# Nanobody design against an HTH luxR-type domain-containing protein from Comamonas testosteroni

Target sequence: MLRERFKSLTPREFEALRYYVRGGSLAEIAERLNRSIKTVGSQKMTAMRKLEAKSNQELMAFCLNSGMFHQ

Starting nanobody, numbered sequentially along the chain: EVQLLESGGGLVQPGGSLRLSCAASGRTDSPDLMGWFRQAPGKGREFVATINGNGRNTYYGDSVKGRFTISRDNSKNTAYLQMNSLRAEDTAVYYCAALYLSEDPSAPPSPSVYWGQGTQVTVSS

Predicted starting complex, target first:
């Protein structure tokens, strides 16, 4: 279920995803969160896999779909 | 509370253009993500377009690529959808959506998503 997928994210994965959704580059996110670019990339990729988003487009549509969170 | 006000819908001939607007109010900060979905009669809600908070990235549904352009003006907390070369299949209610992410590190990491009431776009001879 979409709601369960979002709840499956770790706090660190959600953090990386949040800044990515805002339009942050991996380098900017890495600097902001004091992590390596490799770590941030992995966290973002893991978040996409858990959300079953196969593209950045699907990820953004998933985040906006009110059927997953609330009206 | 956050409200999204859509405008710009209407009746247009095939090949015509419309510009939709979606103004977010109720918060002084800009939405972290804004986008458009549409729903034709008897069909599910379809993704149309999205734009990141900083305007850096835009994404489009395959059926609208090359014809629609999303943009935003953060000084007005408003997103725009320029719809060109409209076709009968574009007839739908268009819904704006906005996402706000928590900036408070003490709060649970939870998105807040808001939807507009929709604006009708009808493409007909």
């Amino acid at each position: 279920m979409l709601r369960e997928r979002f709840k499956s994210l770790t706090p660190r994965e959600f953090e990386a995803l949040r800044y990515y959704v805002r339009g942050g580059s991996l380098a900017e996110i890495a600097e902001r969160l004091n992590r390596s670019i490799k770590t941030v990339g992995s966290q973002k990729m893991t978040a996409m896999r858990k959300l079953e988003a196969k593209s950045n487009q699907e990820l953004m549509a998933f985040c906006l779909n009110s059927g997953m969170f609330h009206q | 509370e956050v409200q999204l006000l859509e405008s710009g819908g209407g009746l247009v001939q095939p090949g015509g253009s419309l510009r939709l607007s979606c103004a977010a109010s109720g918060r002084t900060d800009s939405p972290d993500l804004m986008g458009w979905f549409r729903q034709a009669p008897g069909k599910g809600r379809e993704f149309v377009a999205t734009i990141n908070g900083n305007g850096r990235n835009t994404y489009y549904g395959d059926s609208v690529k090359g014809r629609f352009t999303i943009s935003r003006d953060n000084s007005k907390n408003t997103a725009y959808l320029q719809m060109n070369s409209l076709r009968a299949e574009d007839t739908a209610v268009y819904y704006c959506a906005a996402l706000y992410l928590s900036e408070d590190p003490s709060a649970p990491p939870s998105p807040s998503v808001y939807w507009g009431q929709g604006t009708q776009v009808t493409v007909s001879s």

Everything said here about structures and binding comes from computed models, not from measurement.

## CDR1, CDR2 and the target's helical face

Round 1 pairs Gly35→Val in CDR1 with Tyr59→Thr in CDR2, and the modelled interface deteriorates. Tyr59 lies against target Asn56, Gln57 and Met60, whereas threonine only grazes Gln57. Val35 reaches target Met60, but the nanobody shifts and its Leu33 leaves target Leu64. Either the lost ring or the added bulk could be responsible, and the starting design remains the current lead.

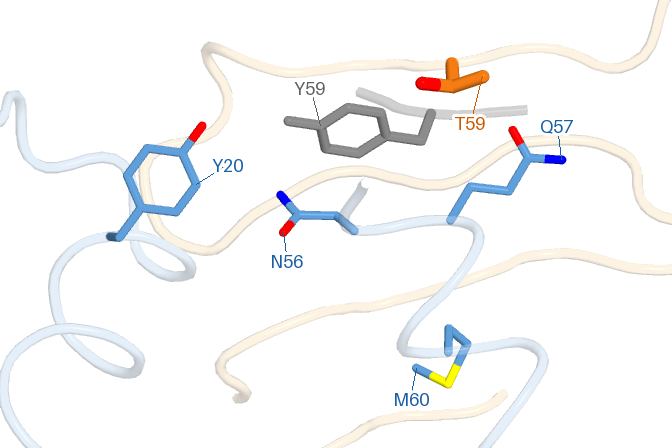
Tyr59→Thr beside target Tyr20, Asn56, Gln57 and Met60, with the old side chain gray, the new one orange and target residues blue. Only one of the repeated predictions is pictured each time, with dashes for its possible hydrogen bonds; a bond that most other predictions lack is treated as absent in the text.

Round 2, Leu33→Ile in CDR1 with Gly53→Pro in CDR2, is predicted to impair binding. Isoleucine keeps leucine's contacts with target Val21, Met60 and Leu64. Proline, which has no amide hydrogen, gives up glycine's backbone hydrogen bond to target Arg22, and the binder's Asn54 loses its bonds to Arg22 and Gly23. That makes proline the likelier cause, though it is not tested alone.

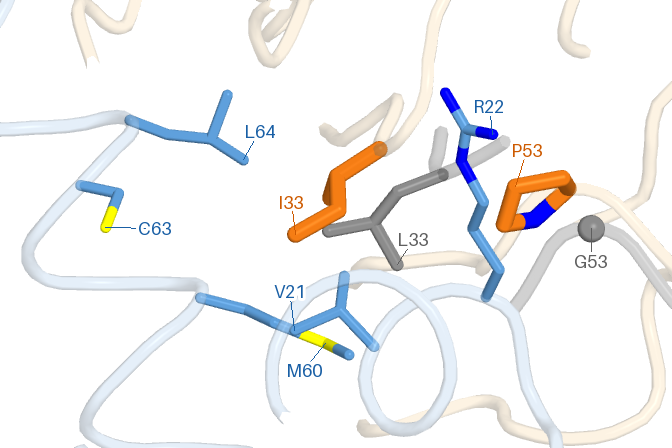
Leu33→Ile and Gly53→Pro near target Val21, Arg22, Met60 and Leu64.

Round 3 combines Asn52→Phe in CDR2 with Leu101→Arg in CDR3, and the predicted effect is strongly negative. In the current lead, Asn52 sits against target Arg22 and Gly23, and Leu101 against Arg18 and Val21. The variant cannot be placed reliably, so any explanation is a guess: the ring may not fit, or the new arginine may be repelled by the target's own.

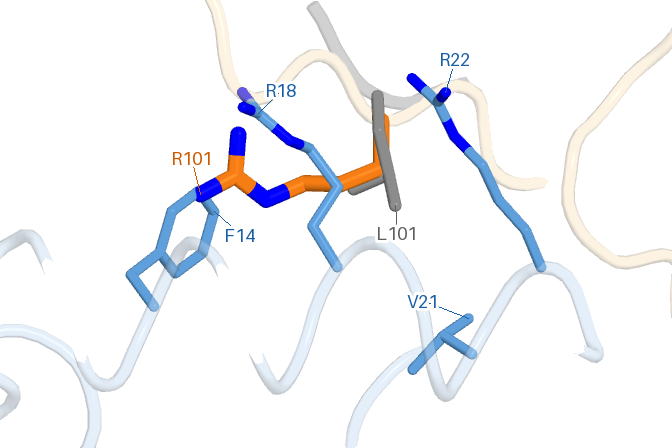
Leu101→Arg, laid onto the earlier design's pose, near target Phe14, Arg18, Val21 and Arg22.

## The loops around target Arg18, Arg22 and Phe6

In round 4, Glu103→Asp in CDR3 is predicted to be neutral. Glutamate only brushes target Arg22, while aspartate forms salt bridges with both Arg18 and Arg22. These bring no evident gain, perhaps because exposed charges are already well served by water, and the mutation is not kept.

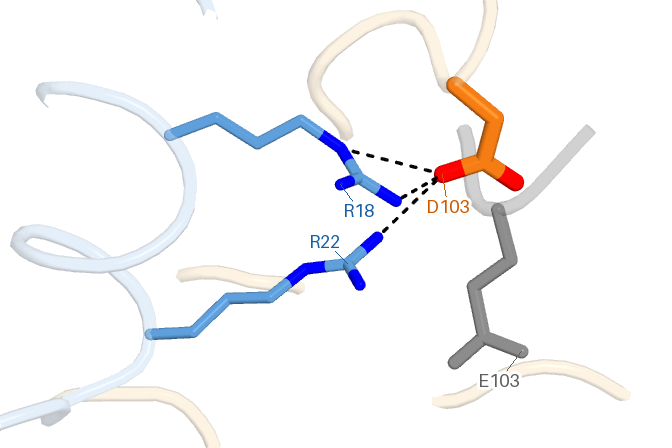
Glu103→Asp beside target Arg18 and Arg22.

Round 5 tries Pro111→Ala, also in CDR3, and the modelled interface is about as good as before. Proline rests on target Phe6, whereas alanine finds no lasting partner, and the binder's Arg56 loses a hydrogen bond to target Gly23. The Phe6 contact seems dispensable, but the current lead stays.

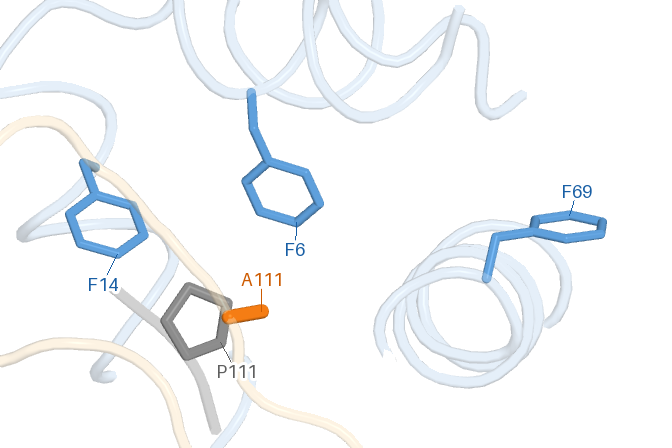
Pro111→Ala near target Phe6, Phe14 and Phe69.

With Asn52→Thr in CDR2, round 6, the modelled interface improves. Threonine retains the contacts with target Arg22 and Gly23 and adds Val21. The binder's Asn54 also settles against Arg22, although its Thr50 leaves target Met60. A compact side chain with a methyl group plausibly suits this partly nonpolar spot better than an amide. This variant becomes the current lead.

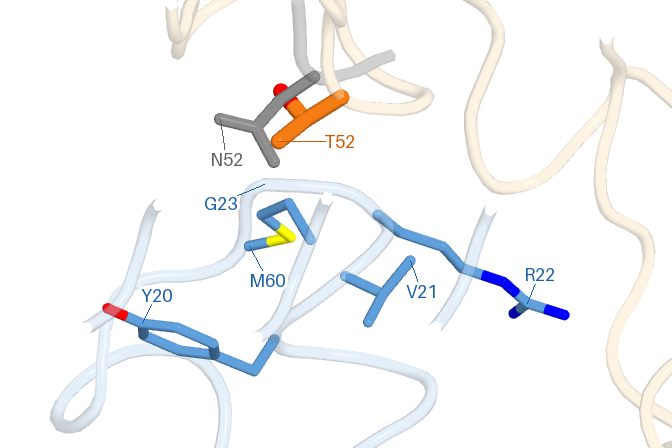
Asn52→Thr among target Tyr20, Val21, Arg22, Gly23 and Met60.

Round 7 repeats Glu103→Asp on the new background, with no appreciable predicted effect. Here glutamate touches target Arg18 and pairs with Arg22, while aspartate keeps only the Arg18 contact. The same swap has now both made and broken salt bridges without consequence, which suggests they contribute little. Glu103 stays.

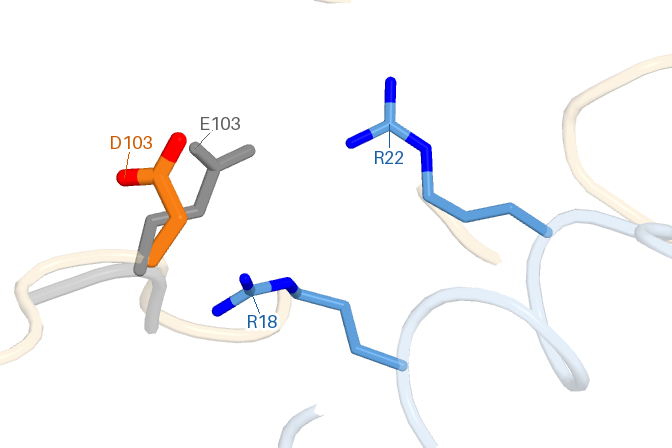
Glu103→Asp in the Thr52 design, beside target Arg18 and Arg22.

## Side chains around the central patch

Val113→Trp, near the end of CDR3, is expected neither to help nor to hurt in round 8. Valine touches target Gly67, while the much larger indole reaches Leu2, Arg3 and Phe6 and hydrogen-bonds to the backbone of Cys63. The contacts do not explain why this extra coverage earns nothing, and valine is retained.

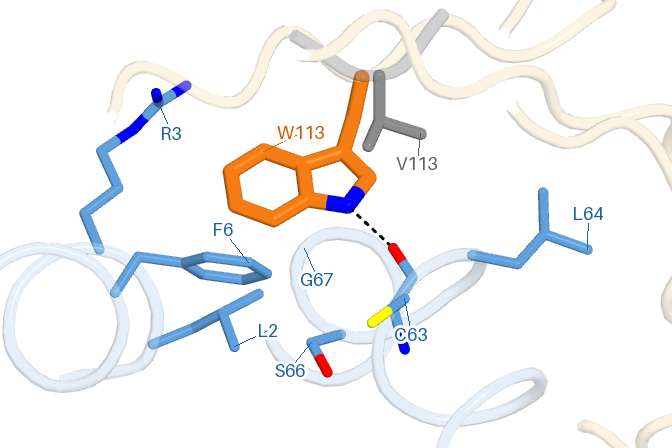
Val113→Trp near target Leu2, Arg3, Phe6, Cys63 and Gly67.

Round 9 makes Tyr59→Trp in CDR2, which is predicted to be neutral. Tryptophan covers the same target residues, Asn56, Gln57 and Met60. Elsewhere, gains and losses are mixed: the binder's Thr50 regains target Met60, for example, while its Ala97 leaves Leu64. Either aromatic ring appears to serve, and tyrosine stays.

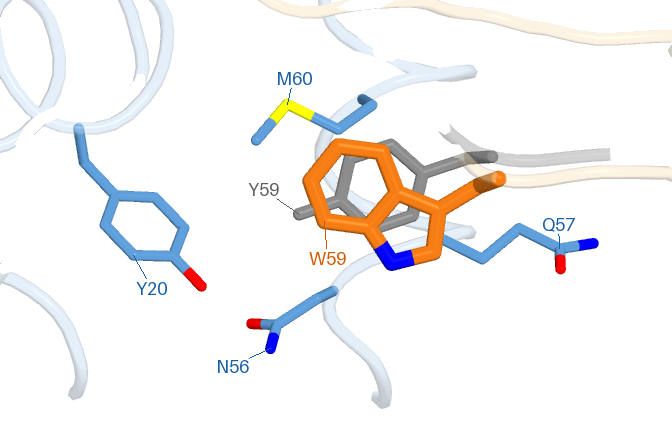
Tyr59→Trp beside target Tyr20, Asn56, Gln57 and Met60.

Round 10 brings Asp32→Glu and Gly35→Thr, both in CDR1, and predicted binding is essentially unchanged. The longer acid extends its salt bridging from target Arg22 to Arg18 as well. Thr35 meets target Met60 and, as with valine, the nanobody shifts and its Leu33 leaves Leu64. A side chain at position 35 therefore seems to reseat the binder without necessarily harming it. Neither mutation is kept.

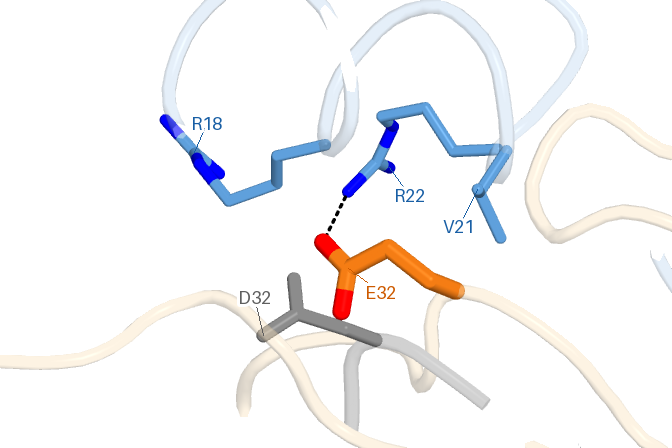
Asp32→Glu beside target Arg18, Val21 and Arg22.

## CDR3 and the target's C-terminal end

Round 11 introduces Pro105→Asp and Pro111→Asp in CDR3, a pair predicted to be beneficial. Position 105 has no persistent target contact before or after. Asp111 trades proline's contacts with target Phe6 and Ser66 for a salt bridge to Arg18 and a hydrogen bond to the Met68 backbone. The pose shifts, so that the binder's Leu33 reaches target Cys63 and its Tyr59 hydrogen-bonds to Tyr20, while its Gly53 and Asn54 lose their backbone bonds to Arg22.

Since alanine at 111 is neutral, the new acid probably matters more than the removal of that proline, though Asp105 could contribute through loop shape or overall charge. Both mutations enter the current lead.

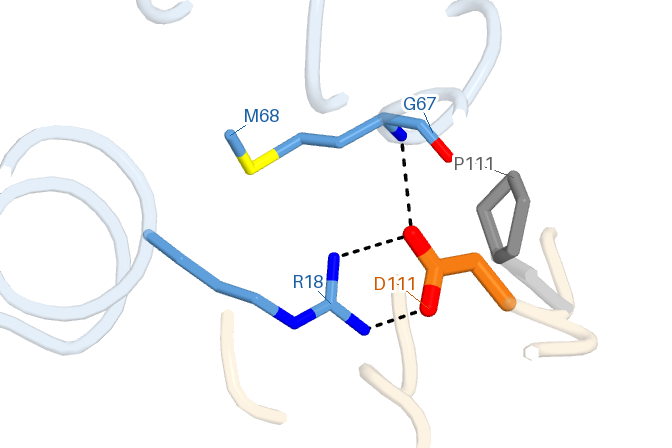
Pro111→Asp near target Arg18, Gly67 and Met68, with the old binder laid onto the new pose.

Round 12, Glu103→Asp with Pro109→Glu in CDR3, is expected to hurt. Either acid at 103 merely skims target Arg22, and Glu109 only grazes Phe69 where proline had no stable contact. Meanwhile, the binder's Asp111 loses its bond to target Met68 and its Leu33 leaves Cys63. Pro109 may help hold the loop in shape, but the two mutations are not separated on this background, and both are dropped.

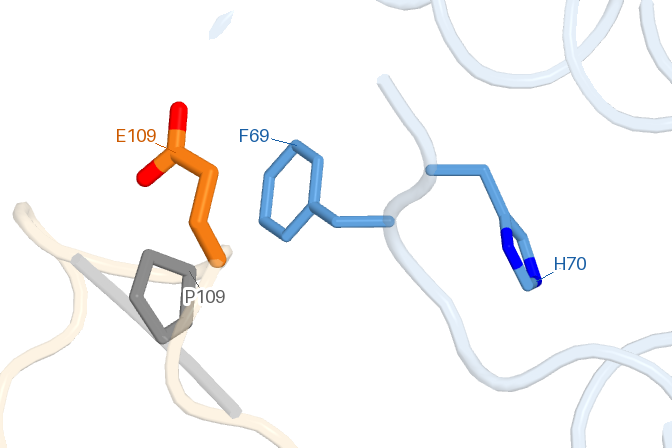
Pro109→Glu near target Phe69 and His70.

## Residues around target Met60 and Leu64

For round 13, Leu33→Phe in CDR1 and Ala97→Ser at the base of CDR3, the predicted effect is severely negative. Leu33 fits among target Val21, Met60, Cys63 and Leu64, and Ala97 also touches Leu64. The variant yields no trustworthy binding arrangement. A rigid ring could crowd this hydrophobic patch, and a hydroxyl could be costly to bury there, so neither is singled out or kept.

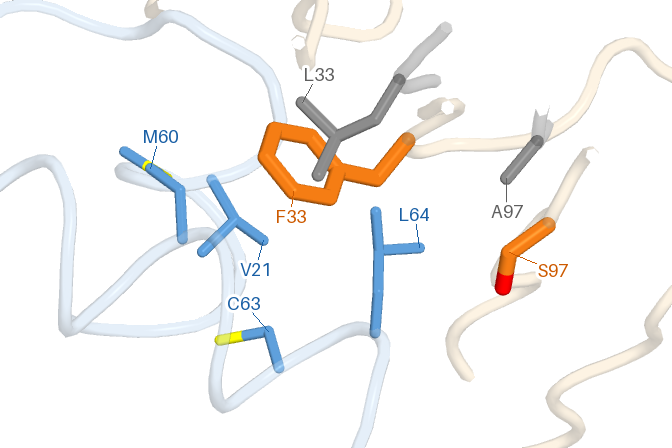
Leu33→Phe and Ala97→Ser near target Val21, Met60, Cys63 and Leu64.

Round 14 tests Met34→Thr in CDR1 with Ser112→Lys in CDR3, and the modelled interface deteriorates. Position 34 hardly meets target Leu64 in either form, and position 112 makes no consistent contact, yet the binder's Val113 loses target Asn65 and Ser66. The effect looks indirect. This methionine usually points into a nanobody's core, so threonine may weaken support for the loops, or lysine may disturb CDR3. The current lead stands.

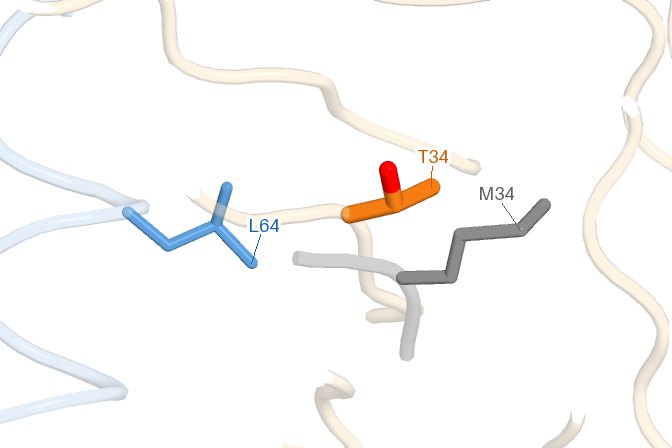
Met34→Thr near target Leu64.

Round 15 joins Met34→Thr to Glu103→Asp and is predicted to impair binding substantially. Thr34 again only skims target Leu64, and Asp103 gains a salt bridge to Arg22. However, the binder's Leu33 and Leu99 both leave target Cys63, its Leu101 leaves Met68, and its Asp105 comes close to the like-charged target Glu15. Thr34 is the stronger suspect, since it appears in both of these setbacks and Asp103 alone is neutral on earlier backgrounds. The pair is discarded.

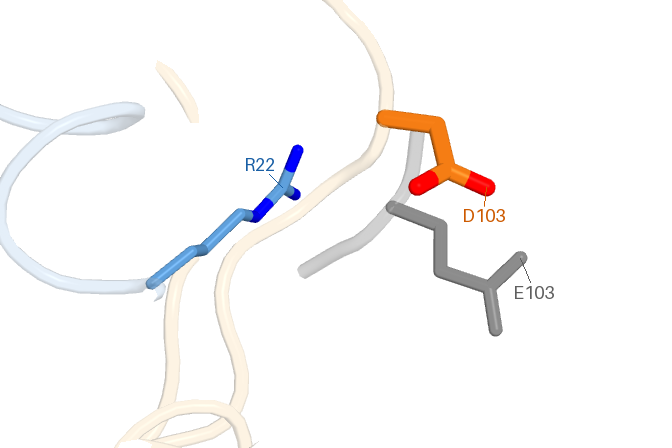
Glu103→Asp beside target Arg22.

In round 16, Arg56→Lys and Tyr59→Ser in CDR2 are predicted to be strongly deleterious. Lysine preserves the salt bridge to target Glu28. Serine keeps only Gln57, giving up the hydrogen bond to Tyr20 and the contacts with Asn56 and Met60, and the binder's leucines again withdraw from target Cys63 and Met68. Together with the threonine and tryptophan results, this suggests that position 59 needs a large ring, although neither small residue is tested alone.

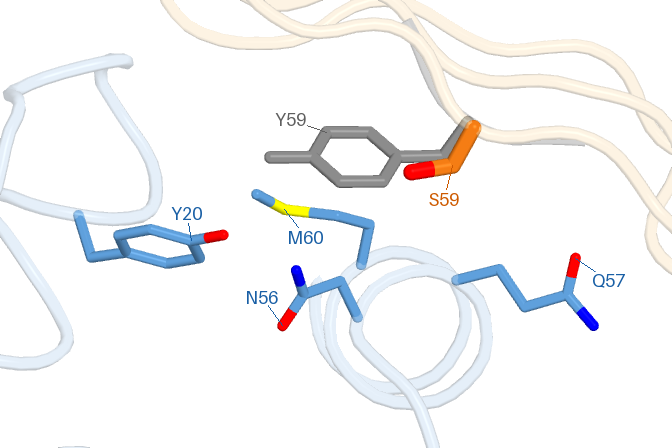
Tyr59→Ser beside target Tyr20, Asn56, Gln57 and Met60.

## What the predictions favor

The best design overall comes from round 11 and carries Asn52→Thr, Pro105→Asp and Pro111→Asp. It is predicted to bind far better than the starting nanobody, with moderate confidence in the modelled interface.

Final sequence: EVQLLESGGGLVQPGGSLRLSCAASGRTDSPDLMGWFRQAPGKGREFVATITGNGRNTYYGDSVKGRFTISRDNSKNTAYLQMNSLRAEDTAVYYCAALYLSEDDSAPPSDSVYWGQGTQVTVSS

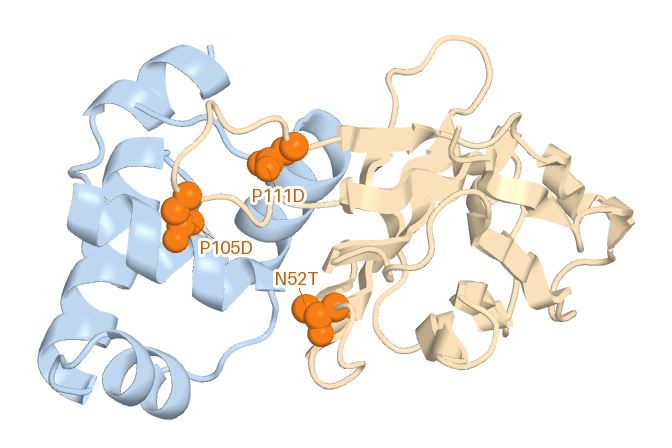
The final complex, with the target pale blue, the binder pale orange and the side chains that differ from the start as orange spheres.

The predictions favor a snug nonpolar cover for target Val21, Met60, Cys63 and Leu64, supplied by the binder's Leu33, Phe37, Ala97 and Leu99. Beside it, they favor an aromatic ring at position 59 over target Asn56, Gln57 and Met60, and a compact threonine at 52 against Arg22 and Gly23. Complementary charges surround this center: the binder's Asp32 and Asp111 meet target Arg22 and Arg18, with Leu101 lying against both arginines, and its Arg56 meets target Glu28.

Judging from paired mutations, it seems best to avoid small residues at 59, phenylalanine at 33 or 52, proline at 53, serine at 97 and arginine at 101, and to leave Met34 and Pro109 in place. Extra bulk at 113 or extra salt bridges from 103 bring no predicted gain, so a new contact is worth judging by how the whole modelled interface responds.